Biochemist: A histidine sits among nonpolar side chains at the binding site of this bacterial DUF4313 domain-containing protein.

The target is: MDITFAIVRAENADYLCHHANGIYVDVSNPMRTFVAGEDKFRLIEPDRSLERKEYRFRGQNCYLVPRFYANGWLALLLQSVEDESEYIVLSVNLEEMDALGLPDRTFIDVNHYPDAMAFLSANGLATDSGYKRRSGFVEYPMVMLNLALIYQHFPKTFQEADIDCF

The starting minibinder, our first template, is: MNIFKKGNPAEIKARLAIYIRMAEKGELTGEEVEELIEELEAVENDKRYPILIQMLIKKLLELLRKIQKESQ

The predicted pose of the binder on its target:
């Protein structure tokens, strides 16, 4: 079974899905499926301009570069436009919580970047889940990621994850 | 059929969910049903998988066994 990625729009939401044989499965929820010819939805073509979208963060223009940590959690990096060797990491890889299998979750490094949550929210990249985890003296918030949007900034990270992460 | 190839747990969940929908739609051949049952029975009680994957395995096996019984 050859699995591909697709973006499904149903009602007012976009879902990053795995697809095979006319069946689309939300990567964040395997109980949410969309079946071609049976369910009402649209396929959304990836917006290639997002690959070069510049965000403003801490006085610099940056590209959004999604990556995966070795344990399968998504890492959010910002790469400086002016110096492409310069990165900051908005996420932090805390102790594994992946027993629930929620790949759209990550913790945000509010210790180094207290403005990171506002940045992510203002740009529609993530929303606060309300869950926090303490590590040392810092409580790190968990966010719910807009995977359909983030995927379009660097689709290769998602398409190649099987090869390297696991 | 290789639902459990090494790698991404998200793809394992997706393959299970897709096969569940295919089974519900009657889109599996008898040979595919037999191959899937063999693969799934090998891991049916494997507690190393996350609980959601274990539940999807059980659901798919239930559907496949029903299909196999009704084809006899």
């Amino acid at each position: 079974m050859d699995i591909t990625f697709a973006i499904v729009r149903a009602e007012n939401a976009d879902y990053l899905c795995h697809h095979a044989n006319g069946i689309y499965v939300d990567v964040s929820n395997p109980m949410r499926t969309f079946v071609a010819g049976e369910d009402k939805f649209r396929l959304i073509e990836p917006d290639r301009s997002l690959e070069r979208k510049e965000y403003r963060f801490r006085g610099q223009n940056c590209y959004l570069v999604p990556r995966f940590y070795a344990n399968g959690w998504l890492a959010l990096l910002l790469q400086s436009v002016e110096d492409e060797s310069e990165y900051i990491v908005l996420s932090v890889n805390l102790e594994e919580m992946d027993a629930l299998g929620l790949p759209d979750r990550t913790f945000i490094d509010v210790n180094h970047y207290p403005d990171a949550m506002a940045f992510l929210s203002a740009n529609g990249l993530a929303t606060d889940s309300g869950y926090k985890r303490r590590s040392g003296f810092v409580e790190y918030p968990m966010v719910m990621l807009n995977l359909a949007l983030i995927y379009q900034h660097f689709p290769k990270t998602f398409q190649e994850a099987d090869i390297d992460c696991f | 059929m290789n639902i459990f190839k090494k790698g991404n747990p998200a793809e394992i969940k997706a393959r299970l969910a897709i096969y569940i929908r295919m089974a519900e739609k009657g889109e599996l051949t008898g040979e595919e049903v037999e191959e899937l049952i063999e693969e799934l029975e090998a891991v049916e009680n494997d507690k190393r998988y996350p609980i959601l994957i274990q539940m999807l395995i059980k659901k798919l096996l239930e559907l496949l066994r029903k299909i196999q019984k009704e084809s006899q």

How are its mutants judged?

Structural biologist: Each is compared with the template, the best design so far. All structures and binding outcomes here are computed, not measured.

Biochemist: What happens with N8S and K25A in the binder?

Structural biologist: Loop residue N8 has no steady partner, while K25 in helix 1 touches target V35 and forms a salt bridge with target E38. The mutant ranks worse. S8 only grazes target I163, and A25 keeps neither of the lysine's contacts. Losing the charge pair may matter, but either swap could be responsible.

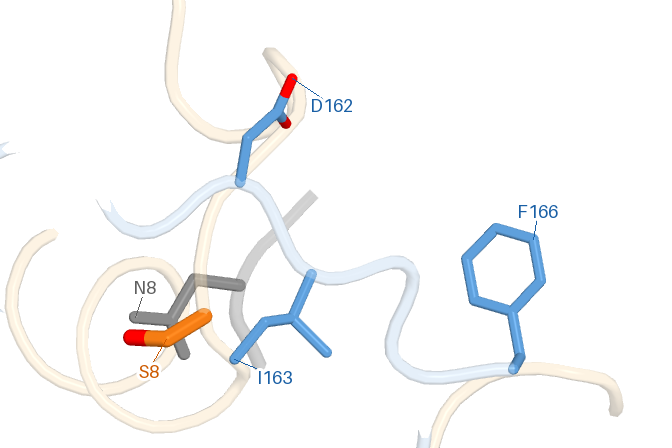
N8S is shown with the old side chain gray, the new one orange, and target D162, I163 and F166 blue. These views use one predicted model apiece and draw its polar contacts as dashes; a bond that most other predictions lack is treated as absent in the text.

Biochemist: And R21Y?

Structural biologist: R21, in helix 1, lies against target I23 and T33 and hydrogen-bonds to the latter. The predicted loss is large. Tyrosine keeps target I23 but trades T33 for V35 and a hydrogen bond to E38, and contacts elsewhere disappear. A rigid ring probably cannot reproduce arginine's flexible reach.

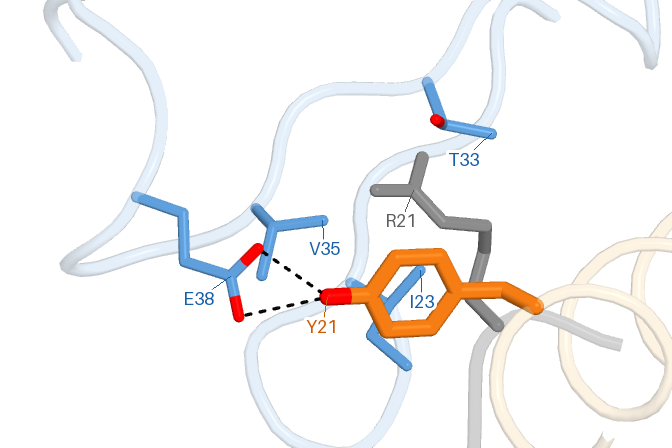
R21Y is shown with target I23, T33, V35 and E38.

Biochemist: What about A10M?

Structural biologist: A10, in the loop before helix 1, just brushes target H18. The modelled interface improves, making this the template. Methionine reaches target F68 and P103, while binder I12 and Y49 pick up target F166. The longer side chain seems to cover a nonpolar patch beyond alanine's reach.

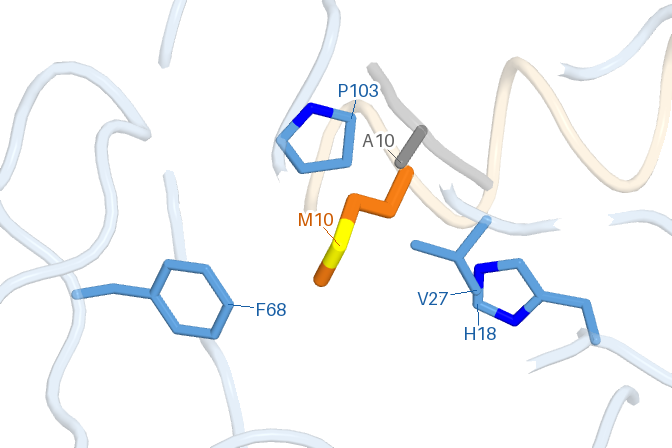
A10M is shown with target H18, V27, F68 and P103.

Biochemist: How does I18M fare?

Structural biologist: I18, in helix 1, nestles among target M1, A20, I23 and V25. This mutant is far inferior by the score. Methionine keeps those partners and adds target H18 and H19, though binder R21 loses target I23. The contacts alone don't explain the drop; perhaps branched isoleucine fits more snugly, with less flexibility to give up.

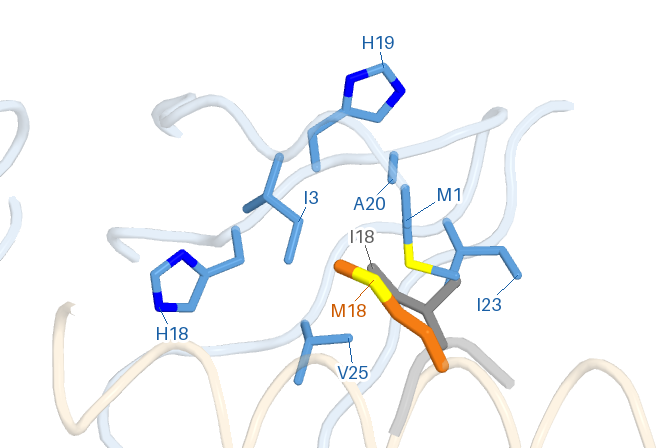
I18M is shown with target M1, H18, H19, A20, I23 and V25.

Biochemist: And E11P with A17L?

Structural biologist: Both are in helix 1, where E11 skims target I3 and H18, and A17 rests on target V25. The mutant ranks far worse, and no reliable binding arrangement emerges. Leucine may crowd the surface, or proline may disturb the start of the helix.

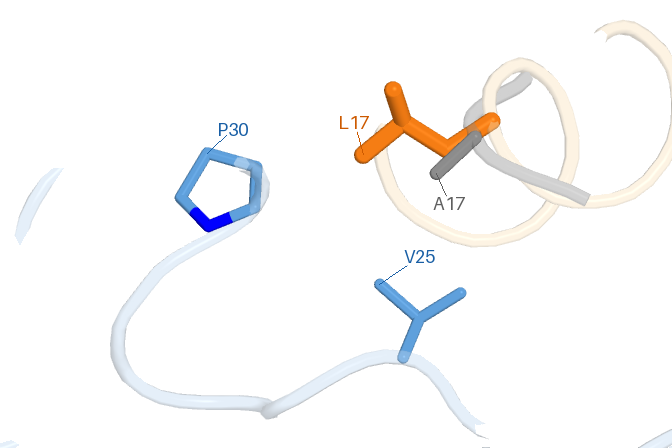
A17L is shown with target V25 and P30.

Biochemist: What do P9V and I18K do together?

Structural biologist: Loop residue P9 touches target I163 and C165, and I18 occupies its nonpolar cluster. Binding is predicted to be much weaker, and the binder cannot be placed with confidence. Burying lysine's charge is a plausible cause, though losing proline's stiffness could contribute.

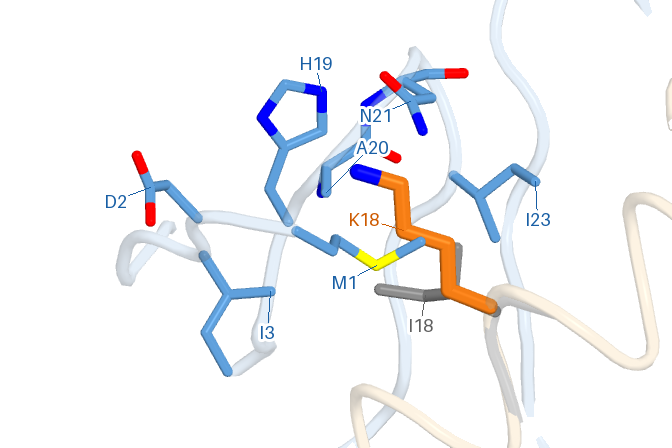
I18K, laid onto the earlier design's pose, is shown with target M1, I3, A20 and I23.

Biochemist: What about N8S alone?

Structural biologist: In this template, N8 hydrogen-bonds to the backbone of target A161. The swap gives a predicted loss. Serine merely grazes target I163, although binder M10 gains target V27. Serine is probably too short to make the amide's backbone bond.

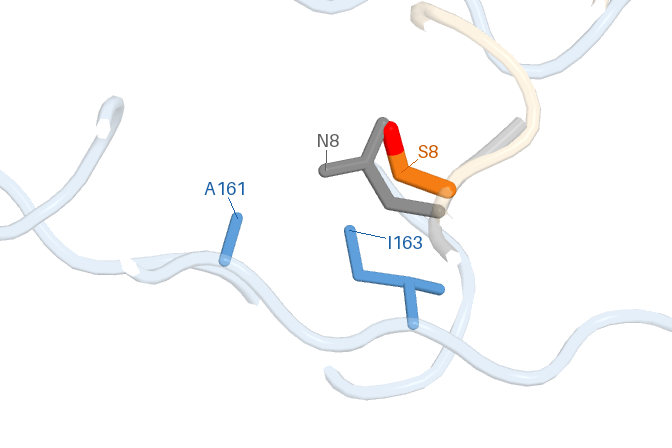
N8S is shown with target A161 and I163.

Biochemist: And A14I?

Structural biologist: A14, in helix 1, sits against that histidine, target H18. The modelled interface deteriorates sharply. Isoleucine touches target M1, I3, H18 and V25, and binder R21 gains salt bridges, but binder P9, M10 and I12 lose target I163, F68 and F166, respectively. The added bulk may lever the helix out of its seat.

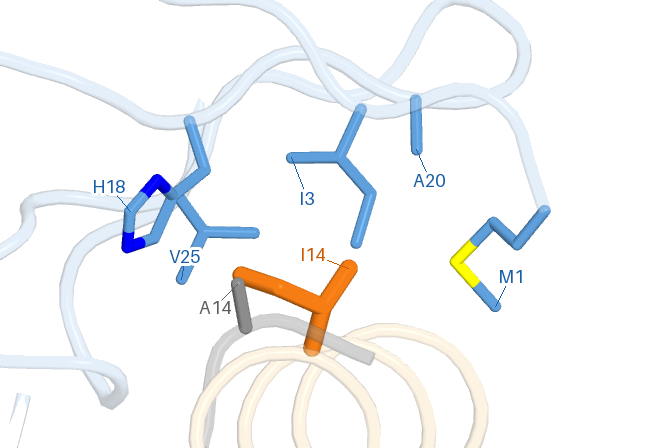
A14I is shown with target M1, I3, H18, A20 and V25.

Biochemist: What comes of I3L with K13E?

Structural biologist: Binder I3 is in a loop with no lasting target contact, and K13 in helix 1 hydrogen-bonds to the backbone of target G101. The mutant is predicted to bind more tightly and becomes the template. L3 stays unengaged, while E13 leans on target P30. Binder K6 gains target D162 and I163, and binder N8 gains target F5, although some contacts go, including that of binder M10 with target F68. Releasing the lysine's bond might let the loop settle differently, but neither swap can be credited alone.

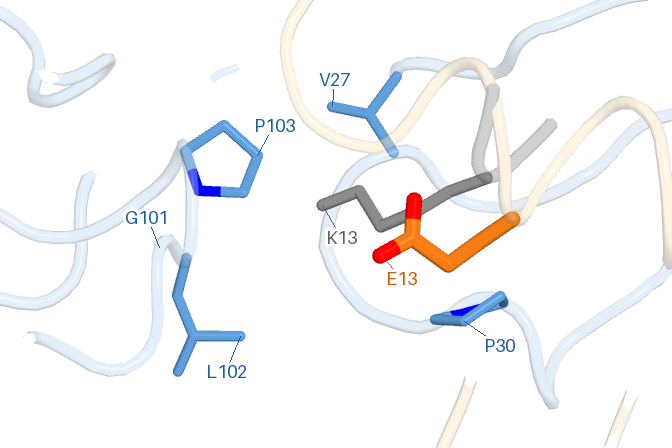
K13E is shown with target V27, P30, G101, L102 and P103.

Biochemist: How about Y49L and I67V?

Structural biologist: Loop residue Y49 lies against target F166, while I67 in helix 3 has no steady target partner. The ranking is about the same, so the template stays. Leucine still meets target F166 and V67 makes no contact, though binder I18 loses target I3. An aromatic ring seems dispensable at position 49.

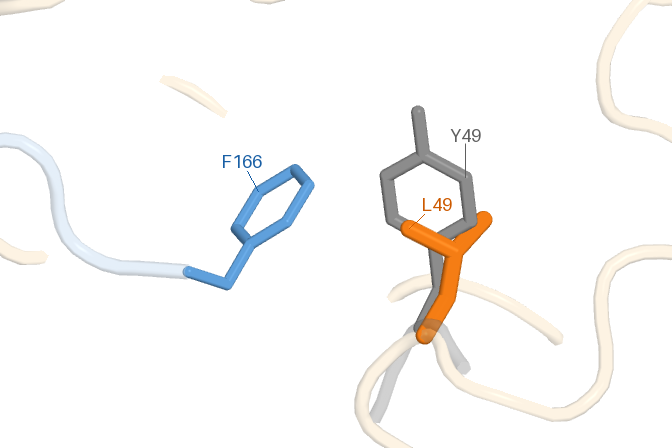
Y49L is shown with target F166.

Biochemist: And A14T?

Structural biologist: A14 now touches both H18 and V25 of the target. There is a large predicted loss. Threonine keeps both and even hydrogen-bonds to the histidine, yet binder K6 loses target D162 and binder I18 loses target I3. As with isoleucine, a beta-branched side chain probably crowds this spot and suits the helix less well.

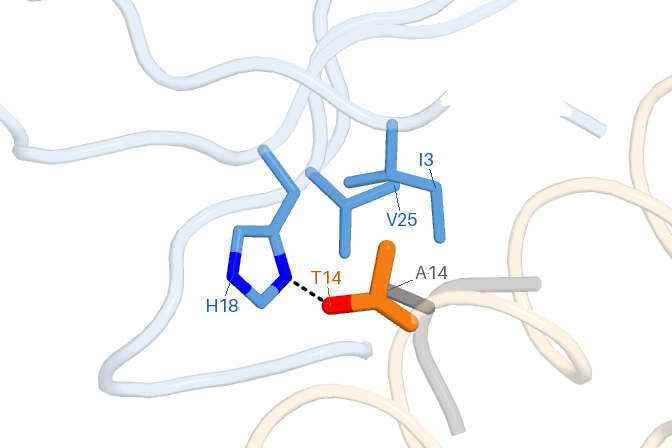
A14T is shown with target I3, H18 and V25.

Biochemist: What if Y49L comes with K59R?

Structural biologist: Y49 rests on target F166, and K59 in helix 3 has no persistent target contact. The mutant is roughly level by the score and is not kept. L49 preserves the contact and R59 adds none, again suggesting that leucine's nonpolar surface suffices.

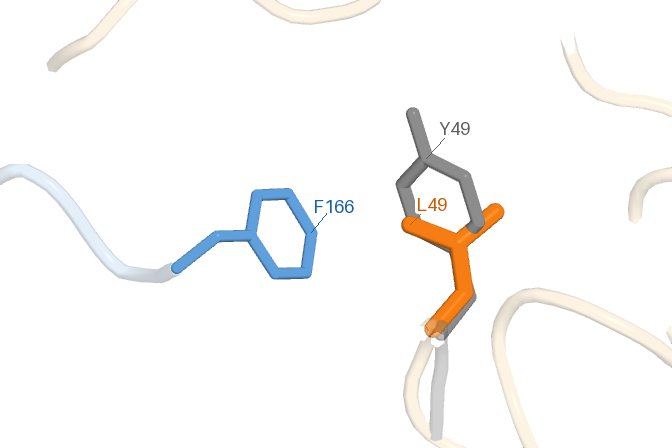
Y49L is shown beside target F166.

Biochemist: And K59R by itself?

Structural biologist: The lysine has no target partner to lose, and predicted binding is essentially unchanged, so the template stands. Arginine finds no partner either, though binder K6 loses target I163. Keeping the same charge away from the interface apparently matters little.

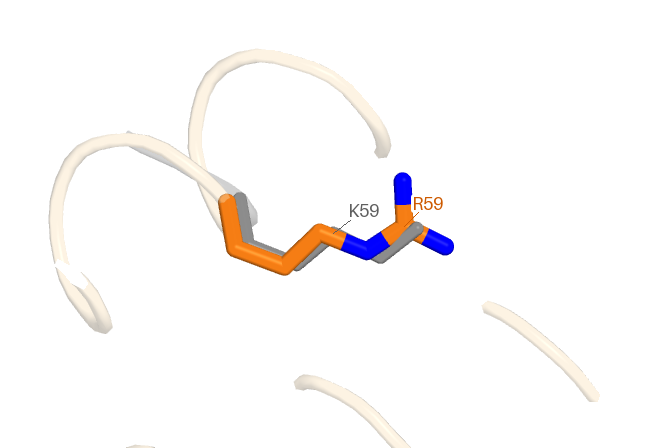
K59R is shown with no target residue close enough to draw.

Biochemist: What about A14I with L52Y?

Structural biologist: A14 faces target H18 and V25, and L52 in helix 3 touches target P30. This mutant ranks far worse. Y52 retains that contact, but the binder shifts: I14 leaves the histidine and meets target M1, I3, A20 and V25, while binder K6 loses target D162 through D164. Crowding at position 14 is the likely cause, given how A14I fares alone; tyrosine's share is unknown.

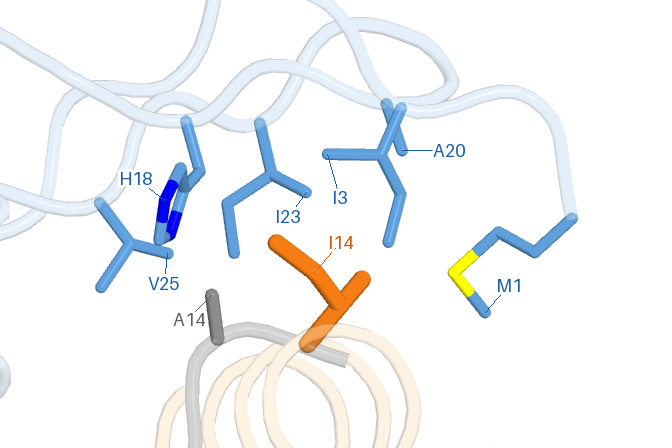
A14I is shown with target M1, I3, H18, A20, I23 and V25.

Biochemist: And N8S with P50A?

Structural biologist: N8 now contacts target F5, H18 and A161 and hydrogen-bonds to the backbone of target F158. Loop residue P50 touches target F166. The modelled interface deteriorates greatly. S8 only skims target G72, I163 and C165, A50 brushes target D98 through G101, and binder P9 and M10 change partners. Serine probably loosens the loop's anchor, in keeping with the other N8S mutants, though P50A may add to the loss.

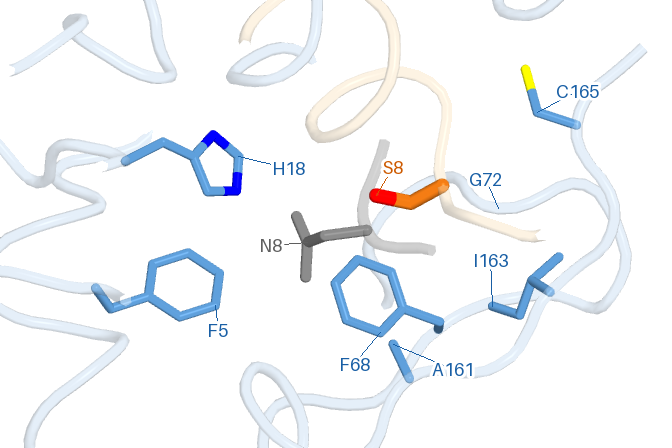
N8S is shown with target F5, H18, G72, A161, I163 and C165.

Biochemist: How do P9L and E32Q fare?

Structural biologist: P9 tucks among target F68, G72, P103 and I163, while E32 in helix 2 has no stable target contact. The mutant is predicted to bind far more weakly. The binder moves, leaving L9 against target C165 and stripping binder K6 of its contacts. Q32 remains unengaged, so the likelier cause is losing the compact proline ring that shapes the loop.

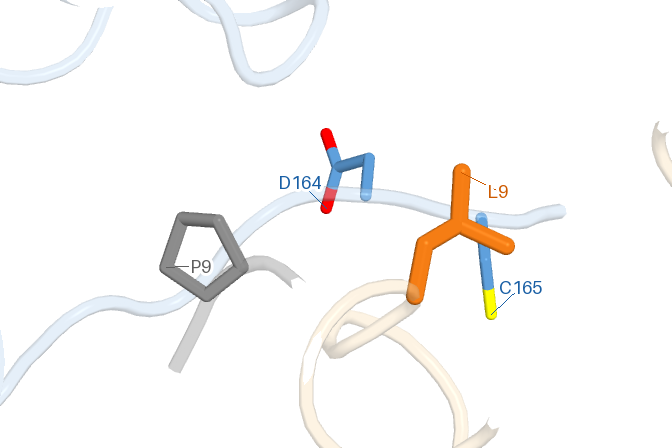
P9L is shown with target D164 and C165, with the old binder laid onto the new pose.

Biochemist: Which design is best overall?

Structural biologist: The one carrying I3L, A10M and K13E, which ranks far better than the start and has a confidently predicted interface.

Its sequence is: MNLFKKGNPMEIEARLAIYIRMAEKGELTGEEVEELIEELEAVENDKRYPILIQMLIKKLLELLRKIQKESQ

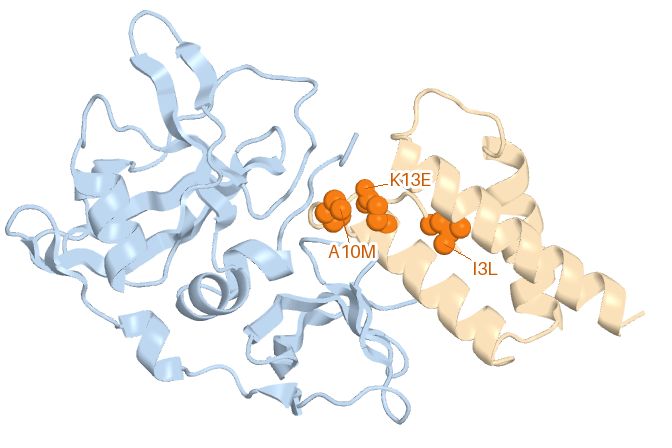
The final complex is shown with the target pale blue, the binder pale orange, and side chains that differ from the start as orange spheres.

Biochemist: So what does this target want from a binder?

Structural biologist: The predictions favor a helix fitted closely to the target's strands, with small alanine at binder position 14 against target H18 and V25, probably alanine at binder 17 too, and isoleucine at binder 18 in the nonpolar cluster. Binder R21 supplies a hydrogen bond to target T33.

In the preceding binder loop, they favor asparagine at 8 for backbone hydrogen bonding, probably proline at 9 for shape, and methionine at 10 for nonpolar reach. Binder E13 is favored in company with L3. Binder position 49 accepts tyrosine or leucine against target F166, and conservative swaps at 59 and 67 make little difference.

They disfavor extra bulk at binder position 14, methionine or probably lysine at 18, tyrosine at 21 and serine at 8. Added contacts, even hydrogen bonds, bring no assured predicted gain when the rest of the fit is disturbed.